# Side-chain swaps in a minibinder against a Cytophagia SDR family oxidoreductase

The target is an SDR family oxidoreductase from Cytophagia.

Target sequence: MKKFVVTGAAQGIGFQIAKDLLDQGHFVILNDLDFDLLVLAAKQLNEEGFVNFSVISSNAASHEFLEFLDIELNNTPGDLYGVVCNAGITTFGDFWSYQPSSLEAILEVNIKGTFFLIQKIASHLRDKKLPGSVVVISSVTGHIAHPNLAAYGMTKAALNQLVKNLVIDLSPFQIRINAVSPGATLTERTQSDSQYQNNWSEITPLGKPATVQDISEAVLFFLSEQSKHITGQALVVDGGWTSVGIPPNS

Starting binder: MSELEEVKKTVEELFEDMKENFKKRLKNKGLDPDDFTLSLRFKEKDGSFYFVLFFYNKKDEKK

Predicted starting complex, target first:
């Protein structure tokens, strides 16, 4: 039994990853800012027969989260092996009217929060002489332009570069670090939106948007021994969308 | 009742529900609930809180 940390885990991609790790017989520490969603997630996992988990309801970028996490790392069963840095915010905004406070918030969560979460996890692994794997959830918007997501895309591109740089610091301790960059993905918010599904199916070379399971499988690959010689990479999971241009007659 | 007291009450109710469901599943599998540890830890600091719900076989704790 290994131990994993998943942030932004109350719903969507983060929840699916946490559940798939639990299904493999691991211990999982779930974090989310939203208390009510995290309570519902814990209830659902228990109803499905999972109990080898703990939950921390707090802002993943906060100092308090890192303190609670440190306590949990030392007081729950299993050796820590990996983290999935999935907590983040998406703030759409017109470039010309984008507010300073919105920029400050997205930098705080997506950049600062991710940086110090990785530092906490990697420090624990190093101090315990444990190998590990860090997976950062980036986005296709960190690789290609998207209207009204300039700040968000900038934070995700910065995370792609952070992943490359930390190969230097983490590799001596047998800690790997990679990113997964999802494209359009069916989640609780988008699953009932037939326009969303139709629009993305038309421009996605594989013919449909990703499921949360499609993203989770890529993440679990990077958390597994099957990727033991892979570090510093960013894997786009978008059904081929960013690999092609729109044809002239589309 | 403050928002924090309501949160704590919700967490304690969740733990009791999970505990009962788990004990029922163990009995259905012919396993003794006394061979397993169930824990709730609740902590609060500066309006932030967390709780830990976990269960494991007592034999696995030292592996």
């Amino acid at each position: 039994m290994k131990k994993f940390v998943v942030t932004g885990a109350a719903q969507g991609i983060g929840f699916q990853i946490a559940k798939d790790l639990l299904d493999q017989g691991h211990f999982v520490i779930l974090n989310d800012l939203d208390f009510d969603l995290l309570v519902l997630a814990a209830k659902q996992l228990n109803e499905e027969g999972f109990v080898n988990f703990s939950v921390i309801s707090s802002n993943a970028a906060s100092h308090e989260f890192l303190e609670f996490l440190d306590i949990e790392l030392n007081n729950t069963p299993g050796d820590l092996y990996g983290v999935v840095c999935n907590a983040g915010i998406t703030t759409f905004g017109d470039f010309w009217s984008y507010q300073p406070s919105s920029l400050e918030a997205i930098l705080e969560v997506n950049i600062k929060g991710t940086f110090f979460l990785i530092q906490k996890i990697a420090s624990h692994l190093r101090d315990k002489k444990l190998p590990g794997s860090v997976v950062v959830i980036s986005s296709v918007t960190g690789h290609i332009a998207h209207p009204n997501l300039a700040a968000y895309g900038m934070t995700k591109a910065a995370l792609n570069q952070l992943v490359k740089n930390l190969v230097i610091d983490l590799s001596p301790f047998q800690i790997r670090i990679n990113a997964v960059s999802p494209g359009a993905t069916l989640t609780e918010r988008t699953q009932s939106d037939s326009q969303y599904q139709n629009n993305w199916s038309e421009i996605t070379p594989l013919g449909k948007p990703a499921t949360v399971q499609d993203i989770s499988e890529a993440v679990l690959f990077f958390l597994s021994e099957q990727s033991k010689h892979i570090t510093g990479q960013a894997l786009v999971v978008d059904g081929g969308w960013t690999s092609v241009g729109i044809p002239p007659n589309s | 009742m403050s928002e924090l007291e309501e949160v704590k009450k919700t967490v304690e109710e969740l733990f009791e529900d999970m505990k009962e469901n788990f004990k029922k599943r163990l009995k259905n599998k012919g396993l003794d609930p006394d061979d397993f540890t169930l824990s709730l830890r609740f902590k609060e600091k500066d309006g932030s809180f967390y709780f830990v719900l976990f269960f494991y076989n007592k034999k696995d704790e030292k592996k």

Nothing here is measured in a lab: every structure and every effect is a computer prediction.

Trial 1. Checked in silico, V to K at position 52 looks like a downgrade from the starting binder. V52, on the binder's second strand, rests against target S54 and E72. A lysine might seem a natural partner for that glutamate, but the variant cannot be placed on the target with confidence, so there are no new contacts to read. The site may need a compact, strand-friendly side chain. The starting design remains the incumbent, the best design so far.

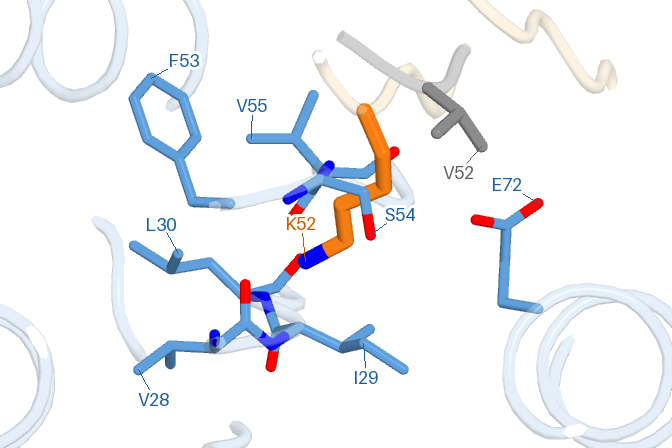
V to K at position 52, laid onto the earlier design's pose near target S54, V55 and E72, with the old side chain gray, the new one orange and target residues blue. In every panel, a dashed line is a polar contact in that particular model; some don't hold up in repeat predictions, and the text doesn't count them.

Trial 2. For predicted binding to the target, F to M at position 22 is neutral. F22, in the binder's helix, leans on target V51, while the methionine finds no lasting partner. Elsewhere, binder S48 meets target S58 and binder F49 leaves target S57. The ring's contact seems to be worth little, and the incumbent stays.

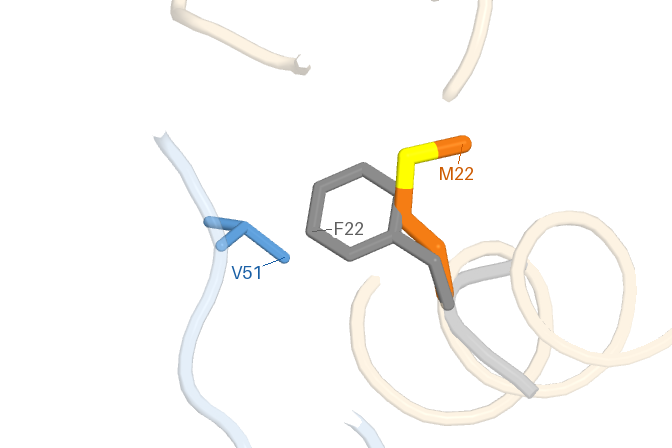
F to M at position 22, beside target V51.

Trial 3. The swap of F to T at position 54 boosts predicted affinity. On the second strand, the phenylalanine lies against target F27. The smaller threonine instead sits against target S54 and hydrogen bonds to it and to target E72. Along the same strand, binder F51 gains a backbone hydrogen bond with target S57 and binder Y50 reaches target S58, though binder T10 and K45 lose some packing. Shedding the bulky ring may let the strand settle better against the target. This variant becomes the incumbent.

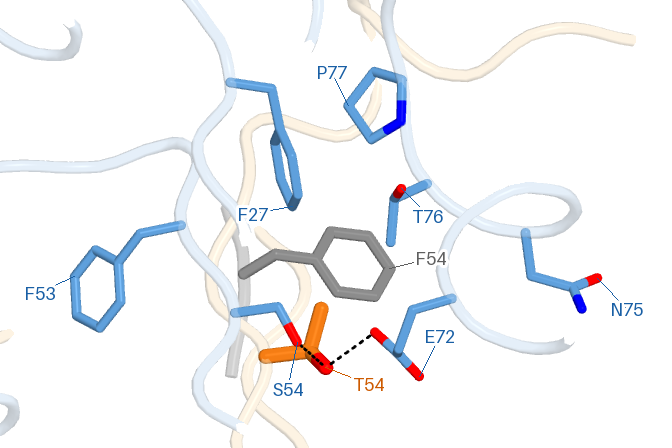
F to T at position 54, with target F27, S54 and E72.

Trial 4. For the binder carrying K to I at position 43, the modelled association is favored over the incumbent. The lysine, on the binder's first strand, forms a salt bridge with target E67 and touches target F68. Isoleucine gives up the bridge and keeps the F68 contact, while binder F51 adds contacts with target L38 and S57. A hydrophobic side chain probably suits the aromatic ring better, and exposed salt bridges are often worth little. The swap is carried forward.

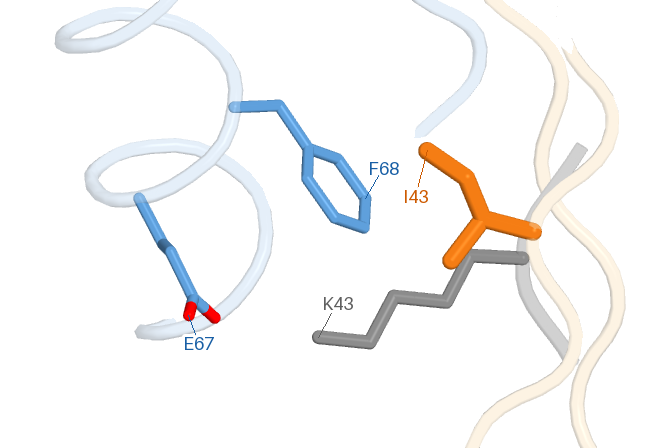
K to I at position 43, facing target E67 and F68.

Trial 5. In the prediction, L to Q at position 53 appears to compromise binding severely. Binder L53 pairs its backbone with the target strand at S54 and V55 and lays its side chain against V55. With glutamine, no reliable bound arrangement emerges. A likely reason is that a polar amide is costly to bury in a hydrophobic spot. The incumbent stands.

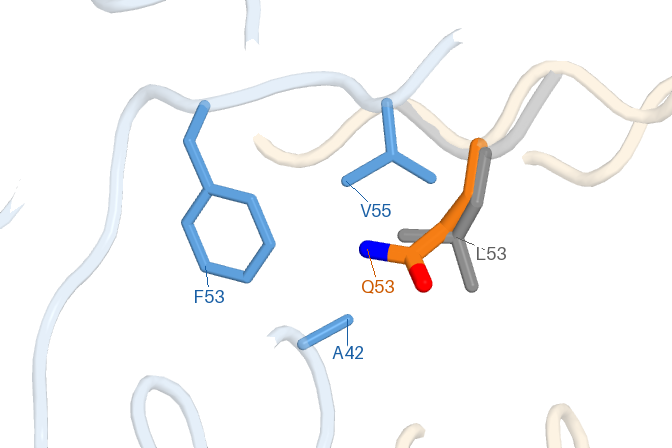
L to Q at position 53, near target A42, F53 and V55.

Trial 6. Checked computationally, L to M at position 53 looks like an upgrade. Methionine keeps the leucine's backbone hydrogen bonds to target S54 and V55 and its side-chain contact with V55, so the contacts do not explain the gain. Methionine and glutamine are similar in length, which suggests that this position needs a nonpolar side chain. M53 joins the incumbent.

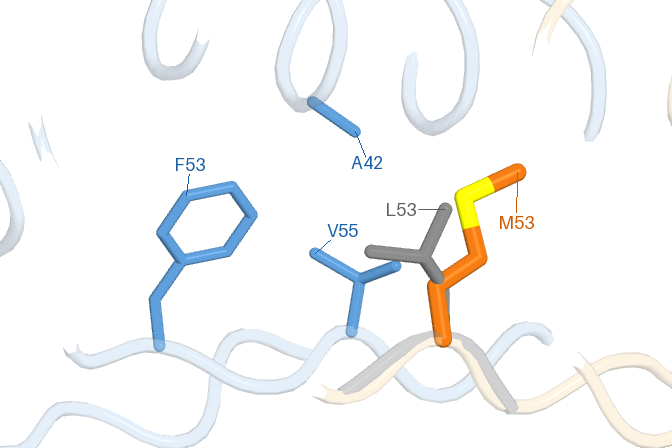
L to M at position 53, near target A42, F53 and V55.

Trial 7. For computed binding, E to L at position 61 is beneficial. In the binder's tail, the glutamate only grazes target P77, whereas leucine settles against both T76 and P77 in that target loop. A proline ring and a threonine methyl offer a small nonpolar surface, which probably suits leucine better than a charged group. Meanwhile, binder R25 gains a hydrogen bond to target N46 as binder N21 loses one. The swap is kept.

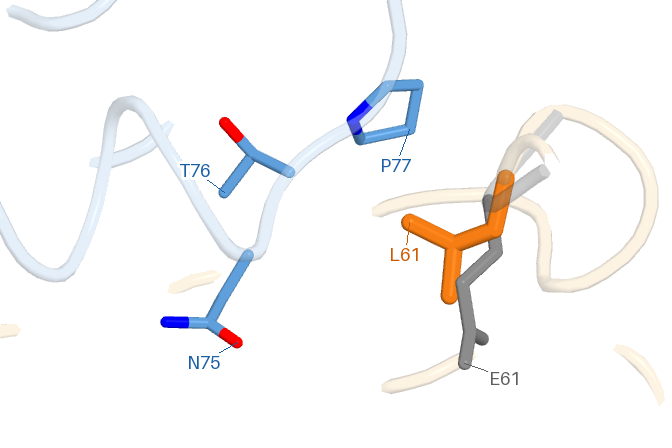
E to L at position 61, beside target N75, T76 and P77.

Trial 8. The swap of K to R at position 63 leaves predicted affinity about where it is. The lysine, the binder's last residue, has no consistent partner, and the arginine forms a salt bridge with target D79. An exposed ion pair at a chain end, where motion is likely, may add too little to matter. The incumbent is unchanged.

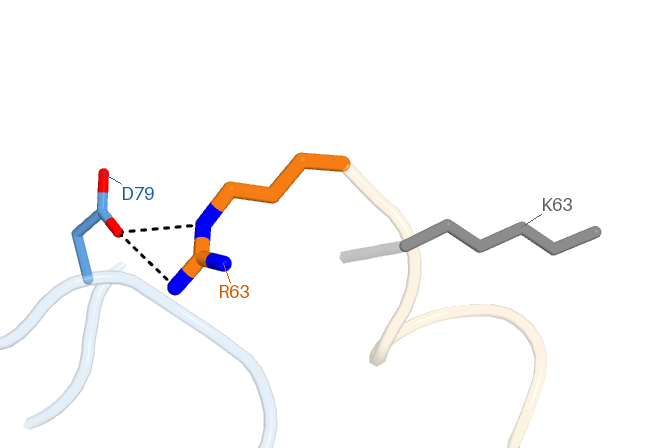
K to R at position 63, with the old binder laid onto the new pose, near target D79.

Trial 9. For the binder carrying R to I at position 25 and F to M at position 55, the modelled association is on par with the incumbent. In the helix, isoleucine loses the arginine's hydrogen bonds to target N46, but still touches N46 and E47 and adds target G49. Binder N21 regains its hydrogen bond to N46, while binder M18 loses one. On the second strand, methionine keeps the phenylalanine's backbone pairing and packing with target F53. Both swaps may be harmless, or their effects may cancel. Neither is kept.

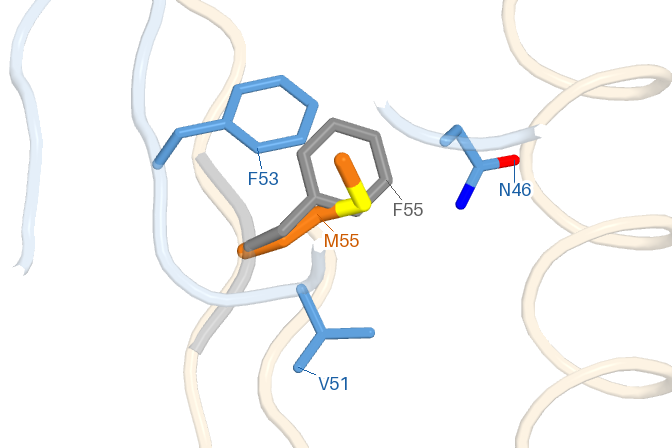
F to M at position 55, with target N46, V51 and F53.

Trial 10. In the prediction, L to E at position 14 together with M to I at position 18 appears to boost binding. Both sit on the binder's helix, facing a target helix. The glutamate keeps the leucine's contact with target V39 and adds a salt bridge to target K43. The isoleucine preserves the methionine's contacts with target A42, K43 and N46, and binder V11 drifts off target F35. The new charge pair is a plausible contributor, but neither swap is tested alone. Both enter the incumbent.

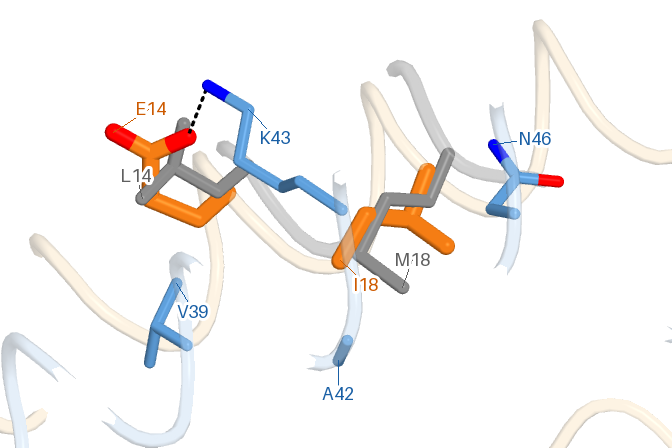
L to E at position 14 and M to I at position 18, facing target V39, A42, K43 and N46.

Trial 11. Checked in silico, F to A at position 51 looks like a major downgrade. The ring of binder F51 reaches from the second strand to target F35, L38, V39 and S57. Alanine retains only the backbone pairing with S57. Binder V7 and F49 also lose target F35, and binder I18 loses target A42, though binder V11 returns to F35. The ring seems to anchor a hydrophobic cluster that backbone pairing cannot replace. The incumbent keeps F51.

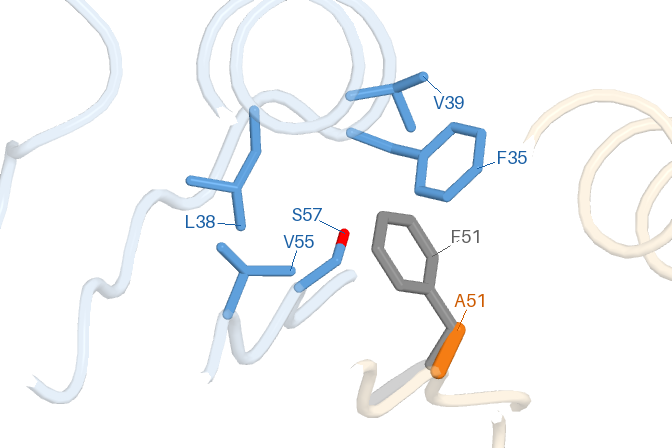
F to A at position 51, among target F35, L38, V39 and S57.

Trial 12. For predicted binding, K to R at position 63, now tried on the newer incumbent, is again neutral. This time neither side chain holds a contact with the target. The absence of the earlier bridge to target D79 supports the idea that it is incidental. The lysine stays.

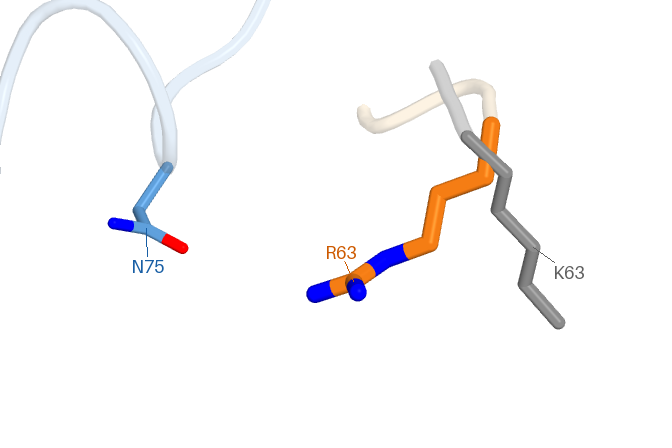
K to R at position 63, near target N75.

Trial 13. Swapping F to M at position 22, Y to H at position 50 and Y to F at position 56 boosts predicted affinity. M22 touches target N46 and V51, as the phenylalanine does in the incumbent. On the second strand, H50 keeps the tyrosine's contacts with target S58 and F68, drops target E64, and hydrogen bonds to S58 and the backbone of target S57. F56 stays against target F27 and P77, adds target T76, and pairs its backbone with V51. Binder F49 and F51 lose contacts with target F35 and S57, respectively. The swap at position 22 is neutral alone in trial 2, which points toward the strand swaps, but that is a different background and credit cannot be assigned. All three are carried forward.

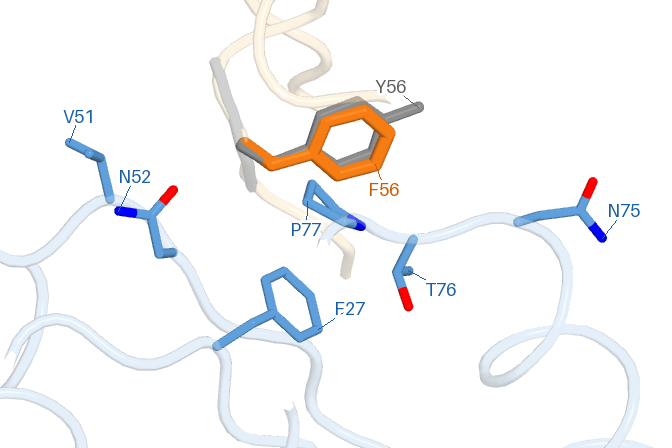
Y to F at position 56, with target F27, V51, T76 and P77.

Trial 14. For the binder carrying T to A at position 54, the modelled association is on par with the incumbent. Alanine loses the threonine's hydrogen bonds to target S54 and E72 and only brushes them and target F53. Nearby, binder F55 gains a backbone pairing with target N52 as binder F56 loses its own with target V51. Since alanine does about as well, the gain in trial 3 probably owes more to removing the ring than to adding a hydroxyl. The incumbent retains T54.

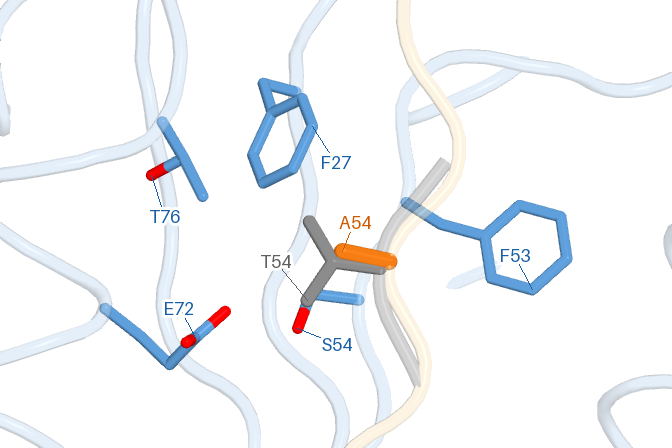
T to A at position 54, with target F53, S54 and E72.

Trial 15. In the prediction, F to N at position 51 appears to compromise binding heavily. The phenylalanine fills the space by target F35, L38 and V39, and with asparagine the binder has no dependable placement at all. Together with the alanine result, this suggests that the site needs nonpolar bulk, which neither replacement supplies. The swap is dropped.

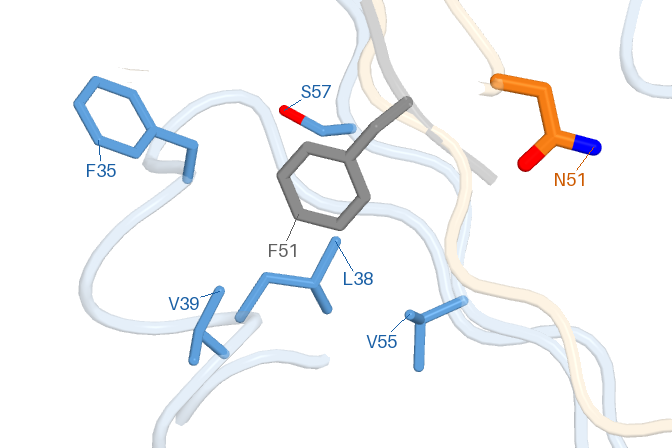
F to N at position 51, laid onto the earlier design's pose among target F35, L38, V39 and S57.

Trial 16. Checked computationally, I to R at position 18 looks like a steep downgrade. Arginine keeps the isoleucine's contacts with target A42, K43 and N46, and even adds hydrogen bonds to N46 and the backbone of target V39. However, binder E14 loses its salt bridge to K43, and binder R25 loses a hydrogen bond to N46 and its packing against target G49. A long, positive side chain wedged between the helices, next to a target lysine, probably costs more than its new bonds repay. The incumbent stands.

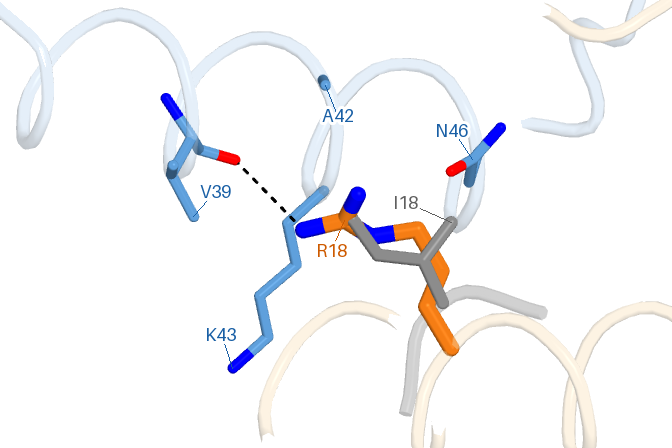
I to R at position 18, facing target V39, A42, K43 and N46.

The best design overall is the incumbent from trial 13. It carries E14, I18, M22, I43, H50, M53, T54, F56 and L61, has a confidently modelled interface, and is predicted to bind far better than the start.

Final binder: MSELEEVKKTVEEEFEDIKENMKKRLKNKGLDPDDFTLSLRFIEKDGSFHFVMTFFNKKDLKK

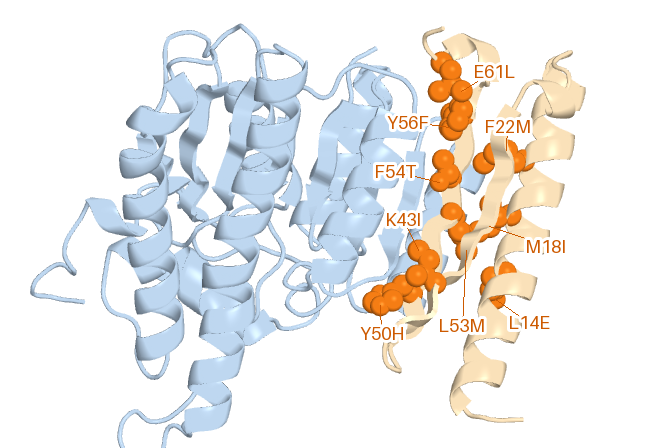
The whole final complex, with the target pale blue, the binder pale orange and the side chains that differ from the start as orange spheres.

Against this target, the predictions favor a binder strand that pairs with the target's backbone from V51 to S57, with hydrophobic side chains at its key positions. Binder position 51 wants a large nonpolar group such as phenylalanine against target F35, L38 and V39. Position 53 wants a nonpolar one against target V55, with methionine preferred to leucine. Position 52 does better with valine than lysine, and position 54 does best when small, with or without a hydroxyl.

Around this strand, the predictions favor hydrophobic residues at binder position 43, over target F68, and position 61, over target T76 and P77. Binder E14 with I18 suits the target helix around K43, and H50 with F56 suits the ends of the strand, though these are supported only in combination. They disfavor small or polar residues at binder position 51, lysine at 52, glutamine at 53, a bulky ring at 54 and arginine at 18, and they show no reward for chasing a salt bridge from the binder's last residue.